The site on flagellar protein FliS from Brockia lithotrophica posed a problem of mixed chemistry. Its largely helical surface placed leucine, methionine and aromatic side chains among many acidic residues and a few arginines. A binder had to cover nonpolar surface without burying charged groups that lacked a partner.

Target sequence: MAVGEPEYPRAAAQAYEVQRVYSAPPEELVLLLYEAGARHGRRAIAALERRNFEEAHLRIVKMQDVLDSLLAGLREDLPLGRELAALYRFYKDHLVAANVRKDPVRVREAVEFFEEMAATWREAVRRARSAQGAAAERSV

Starting nanobody (VHH): QVQLVESGGGLVRTGGSLRLSCAASGSILRRSIVKWYRQAPGLQREWIATIEPSGTTSYASSVEGRFTGSRENEETVYLYLNNLEPEDTAVYYCEVIHPRLLQSYWGQGTQVTVSS

Co-folded model of the target and the binder:
């Protein structure tokens, strides 16, 4: 059964793809969308705990709107874009089920997704900018 | 740290079937994209299947209709290989893609050998 250790095979390629996977908005806008999705989700969970189902519904719909915005600008002709699209569509359907069932566990899972994407996106952009800076310094 | 294990390969006759498994520790697979690849001797690695977290699947034309991916539990994704032919002989690999790391993981693969 033995398997080698997992590798980190795409760090530089993923950093480049992060910069190009969206056709329009800057990387900061994408990050703000992830953060907004997480914020709406946390508020939806709090509303569900208080049995405020009207507020929970509105917050969950805003999380779906965030996913729609992320999908709208996505380059699906790129491998990372196709992968992100698959994840966004999964969580959109996941949130539909969460809203129907008033299920804070499914909402929490979508919050975790948004938080993980925000952290990962920030790191990938940082790595891409550091690589560009190092290359520019060498050519001067 | 993710541990990824492919298994289920072996020797079968033409027309036979196998079930390959891609297993990872924890619940990481439930919310990950899993892709299957194969590499025949002397050839480049070939994508053959994608299993999305939703369970939605897609296949390369060379295997469509004969291979089926499925998610049957949170720790394992399966690839059912049916109606195998000698040209399906290869090492089969799964790739796990998770948003936390924006990276992919591979194991050492599992050998499938189809005899005539």
């Amino acid at each position: 059964m033995a398997v080698g250790e997992p590798e980190y095979p795409r760090a530089a390629a993923q950093a480049y793809e992060v910069q190009r996977v969206y056709s329009a908005p800057p990387e900061e806008l994408v990050l703000l969308l992830y953060e907004a999705g997480a914020r709406h989700g946390r508020r939806a969970i709090a509303a569900l705990e208080r049995r405020n189902f009207e507020e929970a519904h509105l917050r969950i719909v805003k999380m779906q709107d965030v996913l729609d915005s992320l999908l709208a600008g996505l380059r699906e002709d790129l491998p990372l874009g196709r992968e992100l699209a698959a994840l966004y569509r999964f969580y959109k359907d996941h949130l539909v089920a969460a809203n129907v069932r008033k299920d804070p566990v499914r909402v929490r899972e979508a919050v975790e997704f948004f938080e993980e994407m925000a952290a990962t996106w920030r790191e990938a952009v940082r790595r891409a900018r550091s690589a560009q800076g190092a290359a520019a310094e060498r050519s001067v | 740290q993710v541990q990824l294990v492919e298994s289920g390969g072996g020797l079968v006759r033409t027309g036979g079937s196998l079930r390959l498994s891609c297993a990872a520790s924890g619940s990481i697979l439930r919310r990950s994209i899993v892709k299957w690849y194969r590499q025949a001797p002397g050839l480049q690695r070939e994508w053959i299947a994608t299993i999305e977290p939703s369970g939605t699947t897609s296949y390369a034309s060379s295997v469509e209709g004969r291979f089926t991916g499925s998610r049957e539990n949170e720790e394992t994704v399966y690839l059912y290989l049916n109606n195998l032919e000698p040209e399906d002989t290869a090492v089969y690999y799964c790739e796990v893609i998770h948003p936390r790391l924006l990276q992919s993981y591979w194991g050492q693969g599992t050998q499938v050998t189809v005899s005539s």

All structures were computer-generated, and all binding effects were predicted from them rather than measured. Residues are numbered sequentially along each chain, not by an antibody scheme. Every mutation was in the nanobody, and each candidate was built from and compared with the baseline, the best design up to that point.

## Candidate 1: Arg30Leu

Arg30, in CDR1, formed a salt bridge with target Glu109. The leucine variant was predicted to associate about as readily as the baseline and was not kept. Leu30 found no stable partner, the pose shifted, and binder Ile33 left target Ala86. The salt bridge appeared to be dispensable.

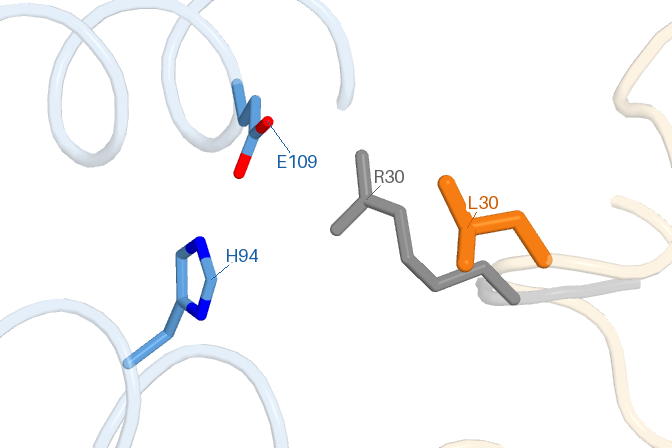
Arg30Leu, with the old side chain in gray, the new one in orange, and target His94 and Glu109 in blue. Throughout, dashed lines are the polar contacts of just the one model drawn; the description keeps to bonds found in a majority of the models.

## Candidate 2: Ser54Arg and Leu102Phe

Ser54 in CDR2 grazed target Phe90. Leu102 in CDR3 lay against target Gln14 and Thr120, with a backbone hydrogen bond to Gln14. The double mutant was predicted to bind more avidly and became the baseline.

In a shifted pose, Arg54 formed a salt bridge with target Asp93 and rested against Phe90 and Arg89, despite the latter's like charge. Phe102 touched target Gln14, Thr120 and Ala124. The charge pair, the broader nonpolar contact or both could have helped.

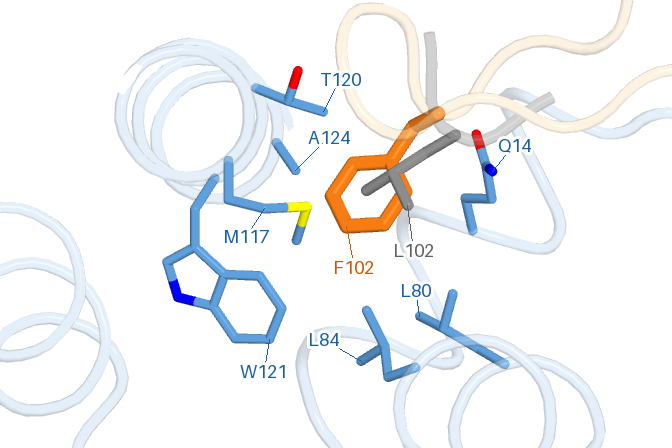
Leu102Phe near target Gln14, Met117, Thr120 and Ala124.

## Candidate 3: Arg30Ser and His98Thr

Arg30 still paired with target Glu109, while His98 in CDR3 brushed target Glu116. The model estimated that these mutations boosted binding, and both were carried forward. Ser30 only skimmed target Phe90, Thr98 had no lasting contact, and binder Arg31 lost its salt bridge to target Glu112. The contacts did not explain the gain.

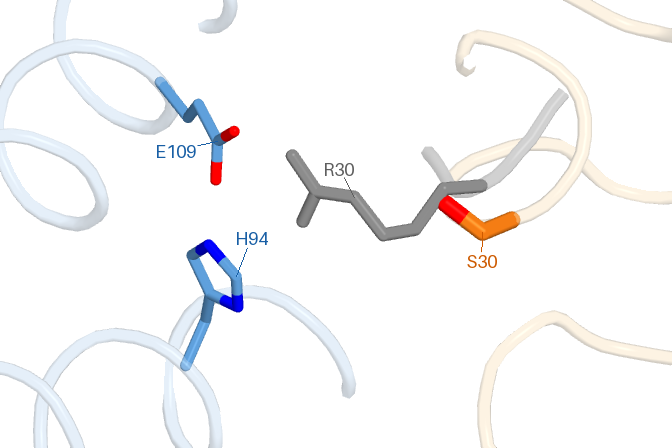
Arg30Ser near target His94 and Glu109.

## Candidate 4: Phe102Ala

In this baseline, Phe102 covered target Gln14, Val18 and Thr120, and its backbone hydrogen-bonded to Gln14. Alanine was expected to weaken the complex greatly and was dropped. Ala102 made only a backbone hydrogen bond with target Ala11, and binder Tyr105 left target Pro6. A methyl group probably could not replace the ring's packing surface.

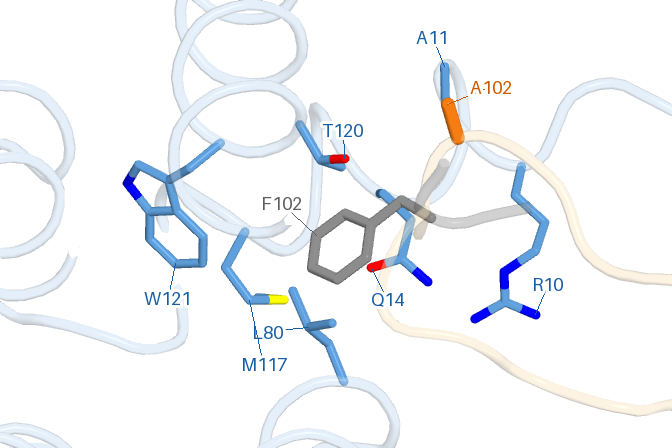
Phe102Ala near target Ala11, Gln14 and Thr120.

## Candidate 5: Arg31Thr

Arg31 in CDR1 lay against target Phe90 and Glu109. For threonine, the model expected binding to fall sharply, so the baseline stood. No reliable pose emerged to inspect, but a short, branched side chain may have been unable to reach both the ring and the acid.

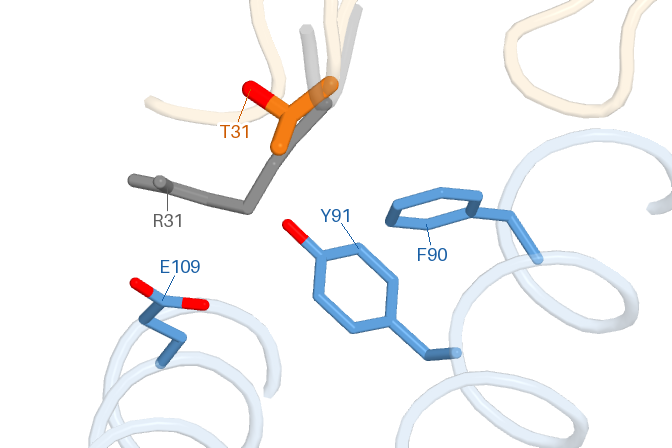
Arg31Thr near target Phe90, Tyr91 and Glu109.

## Candidate 6: Leu101Asp

Leu101 in CDR3 made only glancing contact with target Thr120. The aspartate variant was predicted to associate far less readily and was discarded. Asp101 brushed target Ala11, Glu116 and Thr120. Binder Phe102 gained contacts with target Arg10 and Leu87, while binder Tyr105 lost target Pro6. Placing a carboxylate near Glu116 plausibly caused repulsion.

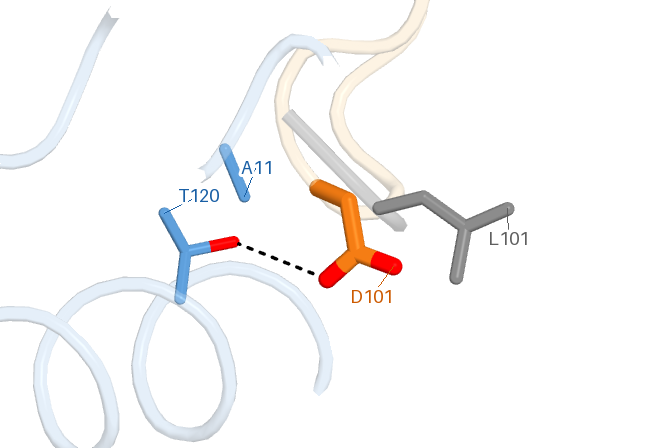
Leu101Asp near target Ala11 and Thr120.

## Candidate 7: Arg31His and Pro53Leu

Arg31 and CDR2's Pro53 both leaned on target Phe90, with Arg31 also reaching target Glu109. The variant was predicted to bind far less avidly and was not adopted. It could not be placed on the target with confidence. Losing Arg31 may have been enough, as in candidate 5, so the effect of Leu53 stayed unresolved.

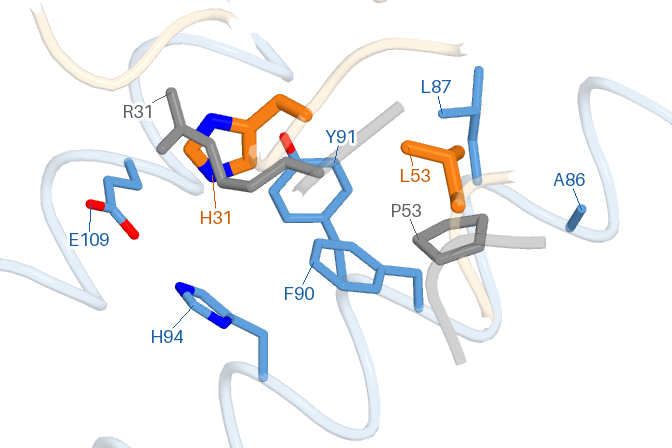
Arg31His and Pro53Leu near target Leu87, Phe90, Tyr91 and Glu109.

## Candidate 8: Leu101Ala and Ser104Glu

In CDR3, Leu101 grazed target Thr120 and Ser104 sat against target Arg10. The model estimated that the pair diminished binding, and neither was kept. Ala101 made a backbone hydrogen bond to target Gln14, and binder Tyr105 left target Pro6. Glu104 touched Arg10 without forming a salt bridge, so its charge may have gone uncompensated.

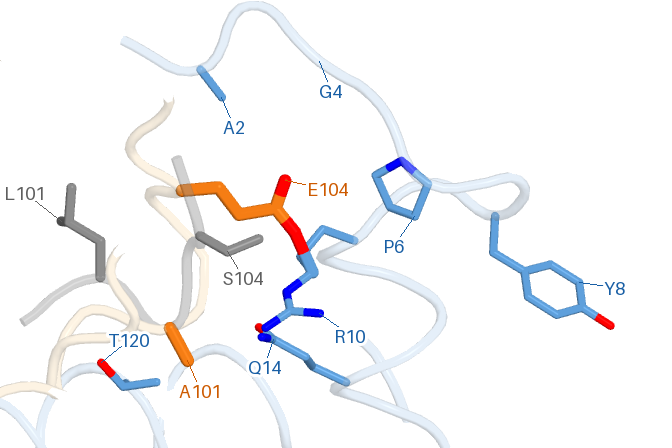
Leu101Ala and Ser104Glu near target Pro6, Arg10, Gln14 and Thr120.

## Candidate 9: Arg100Tyr

Arg100 in CDR3 rested against target Glu116. Tyrosine was expected to weaken the complex substantially, so arginine stayed. Tyr100 touched target Glu112 and Glu116 and hydrogen-bonded to Glu112. Elsewhere, target Arg10 met binder Ile97 but also came near the like charge of binder Lys35. Losing a positive charge beside the glutamates probably outweighed the added contacts.

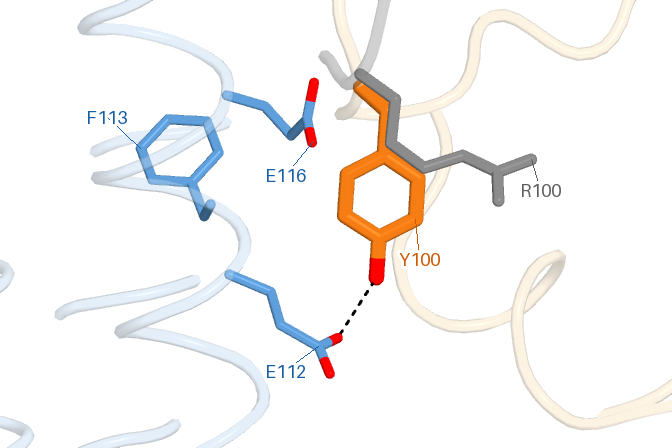
Arg100Tyr near target Glu112, Phe113 and Glu116.

## Candidate 10: Ile33Leu and Phe102Ser

Ile33 in CDR1 contacted target Glu83, Ala86 and Leu87, while Phe102 covered target Gln14, Val18 and Thr120. The model expected binding to fall steeply, and the pair was rejected. Leu33 lost Ala86, and Ser102 merely skimmed target Ala11 and Thr120. Binder Arg31 regained its salt bridge to target Glu112, but reduced packing at either mutated position may have cost more.

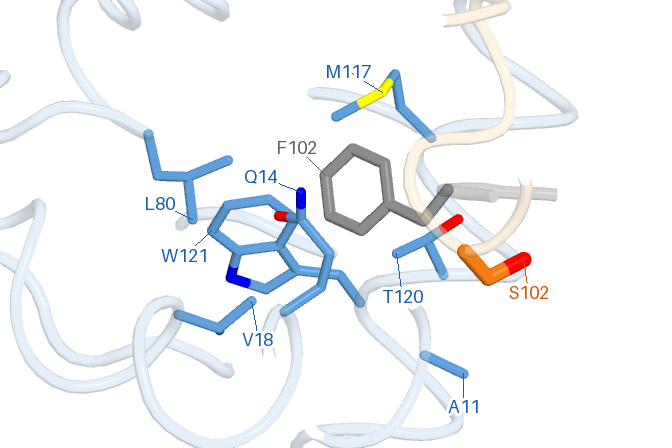
Phe102Ser near target Ala11, Gln14, Val18 and Thr120.

## Candidate 11: Phe102Ser

This time the ring over target Gln14, Val18 and Thr120 was replaced on its own. The variant was predicted to associate far less readily and was set aside. Ser102 made only faint contacts, including with Gln14 and Thr120, and binder Arg54 left target Phe90. Together with the alanine result, this suggested that position 102 needed nonpolar bulk.

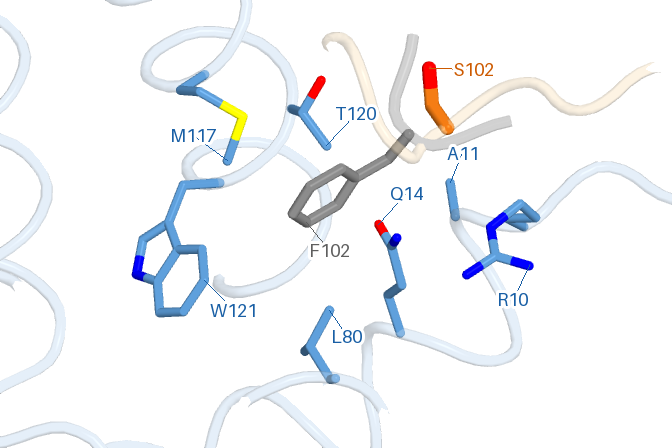
Phe102Ser near target Arg10, Ala11, Gln14 and Thr120.

## Candidate 12: Arg54Tyr

Arg54 lay along target Arg89 and Phe90 and paired with Asp93. The tyrosine variant was predicted to bind far less avidly, leaving the baseline in place. Its pose was too uncertain to assign contacts. Tyrosine cannot form the same salt bridge, which may have mattered more than relieving repulsion from Arg89.

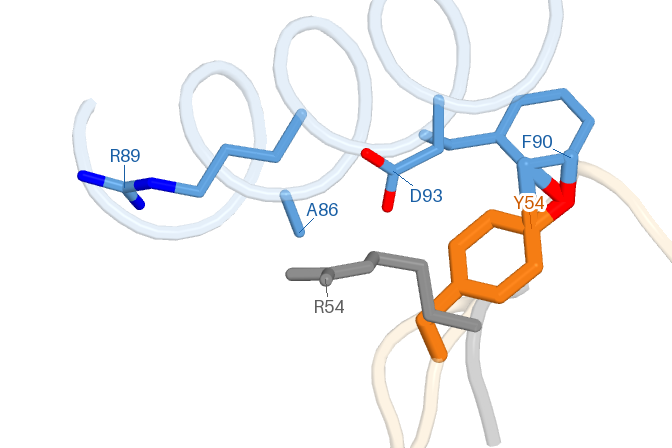
Arg54Tyr near target Arg89, Phe90 and Asp93.

## Candidate 13: Glu52Asp and Pro99Leu

Glu52 in CDR2 touched target Ala86, and Pro99 in CDR3 sat against target Phe113 and Met117. The model estimated that the mutations greatly diminished binding, and both were dropped.

Asp52 only brushed target Ala86 and Leu87. Leu99 kept proline's partners and added a backbone hydrogen bond to target Thr120. The pose shifted, however: binder Arg31 traded target Phe90 and Glu109 for Glu116, and binder Ile33 lost Leu87. Either mutation could have driven this apparently costly rearrangement.

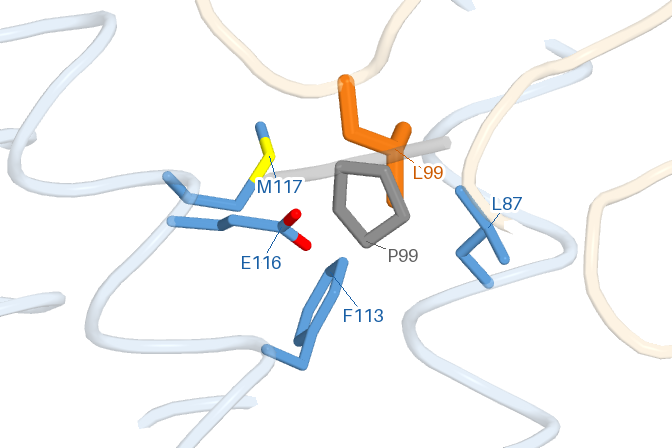
Pro99Leu near target Leu87, Phe113, Glu116 and Met117.

## Candidate 14: Ile33Met

Ile33 spanned target Glu83, Ala86 and Leu87. For methionine, the model expected a large fall in binding, so isoleucine remained. The pose moved, and Met33 retained only Glu83. A flexible, unbranched chain seemed to fit this patch less well than compact isoleucine.

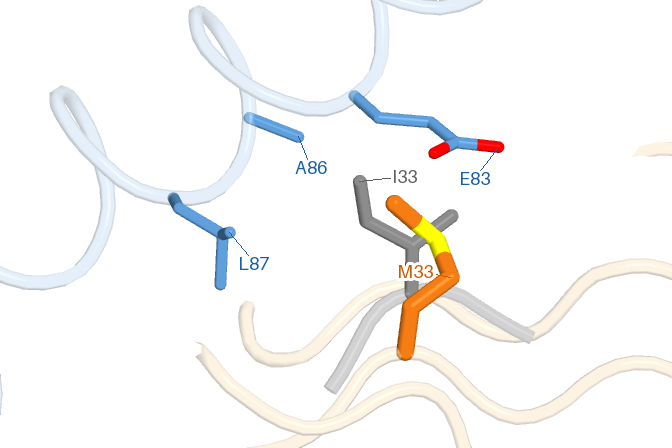
Ile33Met near target Glu83, Ala86 and Leu87.

## Candidate 15: Pro99Gly

The ring of Pro99 rested on target Phe113 and Met117. The glycine variant was predicted to associate far more readily and became the baseline.

Gly99 gave up that packing and made backbone hydrogen bonds to target Glu116 and Thr120. The backbone of binder Leu101 also bonded to Thr120, binder Ser27 hydrogen-bonded to target Glu109, and binder Ile97 met target Arg10. Glycine has the amide hydrogen that proline lacks and allows more backbone conformations, which probably let the loop settle against the helix. Binder Tyr105 lost target Pro6 here too, so that loss alone was unlikely to explain earlier setbacks.

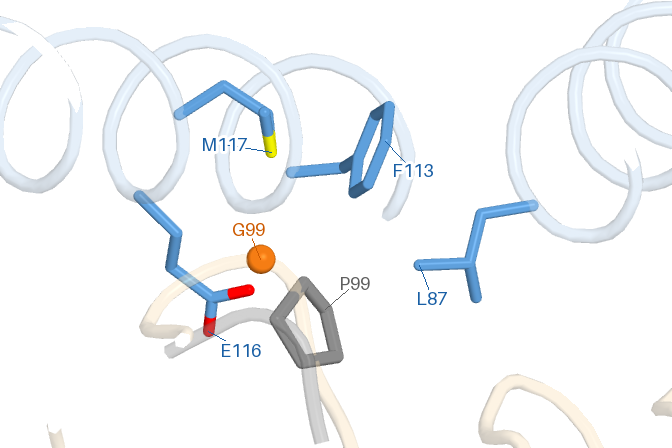
Pro99Gly near target Leu87, Phe113, Glu116 and Met117.

## Candidate 16: Thr98Lys and Gly99Lys

Thr98 lightly touched target Leu87 and Glu116, while the Gly99 backbone bonded to target Glu116 and Thr120. The double lysine variant was predicted to bind far less avidly and was not kept.

Lys98 grazed Leu87, and Lys99 lay against Glu116 and formed a salt bridge with target Glu112. The pose shifted, and the hydrogen bonds from binder positions 27 and 99 disappeared, as did that from Leu101 to Thr120. Complementary charge apparently could not make up for the disturbed backbone fit.

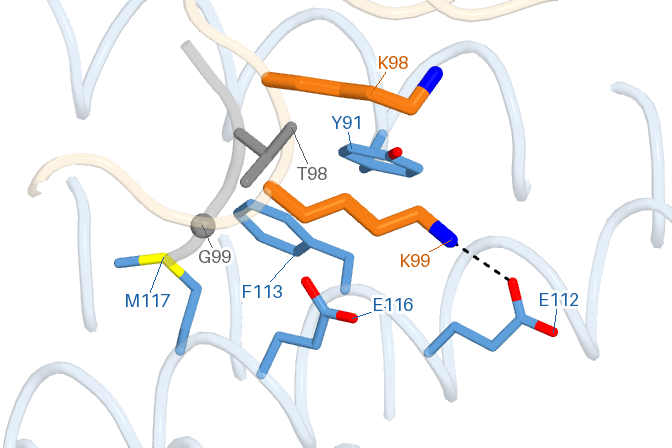
Thr98Lys and Gly99Lys near target Glu112, Phe113 and Glu116.

## The resulting design

Candidate 15 was the best overall, carrying Arg30Ser, Ser54Arg, His98Thr, Pro99Gly and Leu102Phe. It was predicted to bind far better than the starting nanobody, with a confidently modelled interface.

Final sequence: QVQLVESGGGLVRTGGSLRLSCAASGSILSRSIVKWYRQAPGLQREWIATIEPRGTTSYASSVEGRFTGSRENEETVYLYLNNLEPEDTAVYYCEVITGRLFQSYWGQGTQVTVSS

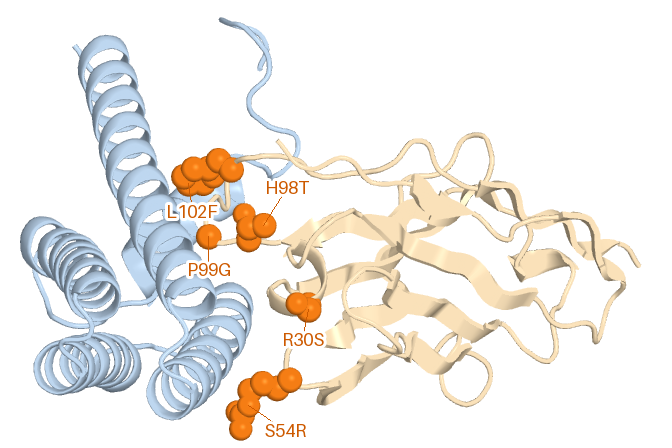
The final complex, with the target in pale blue, the binder in pale orange, and side chains that differ from the start as orange spheres.

## What the target wanted

Around target Phe90, the predictions favored long, positive side chains that could both pack and reach an acid. In the final model, binder Arg31 paired with target Glu109 and hydrogen-bonded to Tyr91, while binder Arg54 paired with target Asp93. Binder Pro53 also touched Phe90, and branched Ile33 covered target Glu83 and Leu87. Salt bridges from binder Lys35 to target Glu83 and binder Glu95 to target Arg10 were present but never tested by mutation.

In CDR3, the predictions favored glycine at 99 for backbone hydrogen bonding, arginine at 100 beside target Glu116, and leucine over aspartate at 101. Position 102 did best with a large aromatic ring, which finally spanned target Gln14, Ala15, Val18, Thr120, Glu123, Ala124 and Arg127. Position 30 in CDR1 tolerated change.

The predictions argued against replacing the arginines at 31, 54 or 100, shrinking residue 102, putting methionine at 33, or bringing an acid near target Glu116. Large residues at 99 also fared poorly, though they were tried only alongside other mutations. A new salt bridge or hydrogen bond did not by itself ensure better predicted binding, particularly when the surrounding fit was disturbed.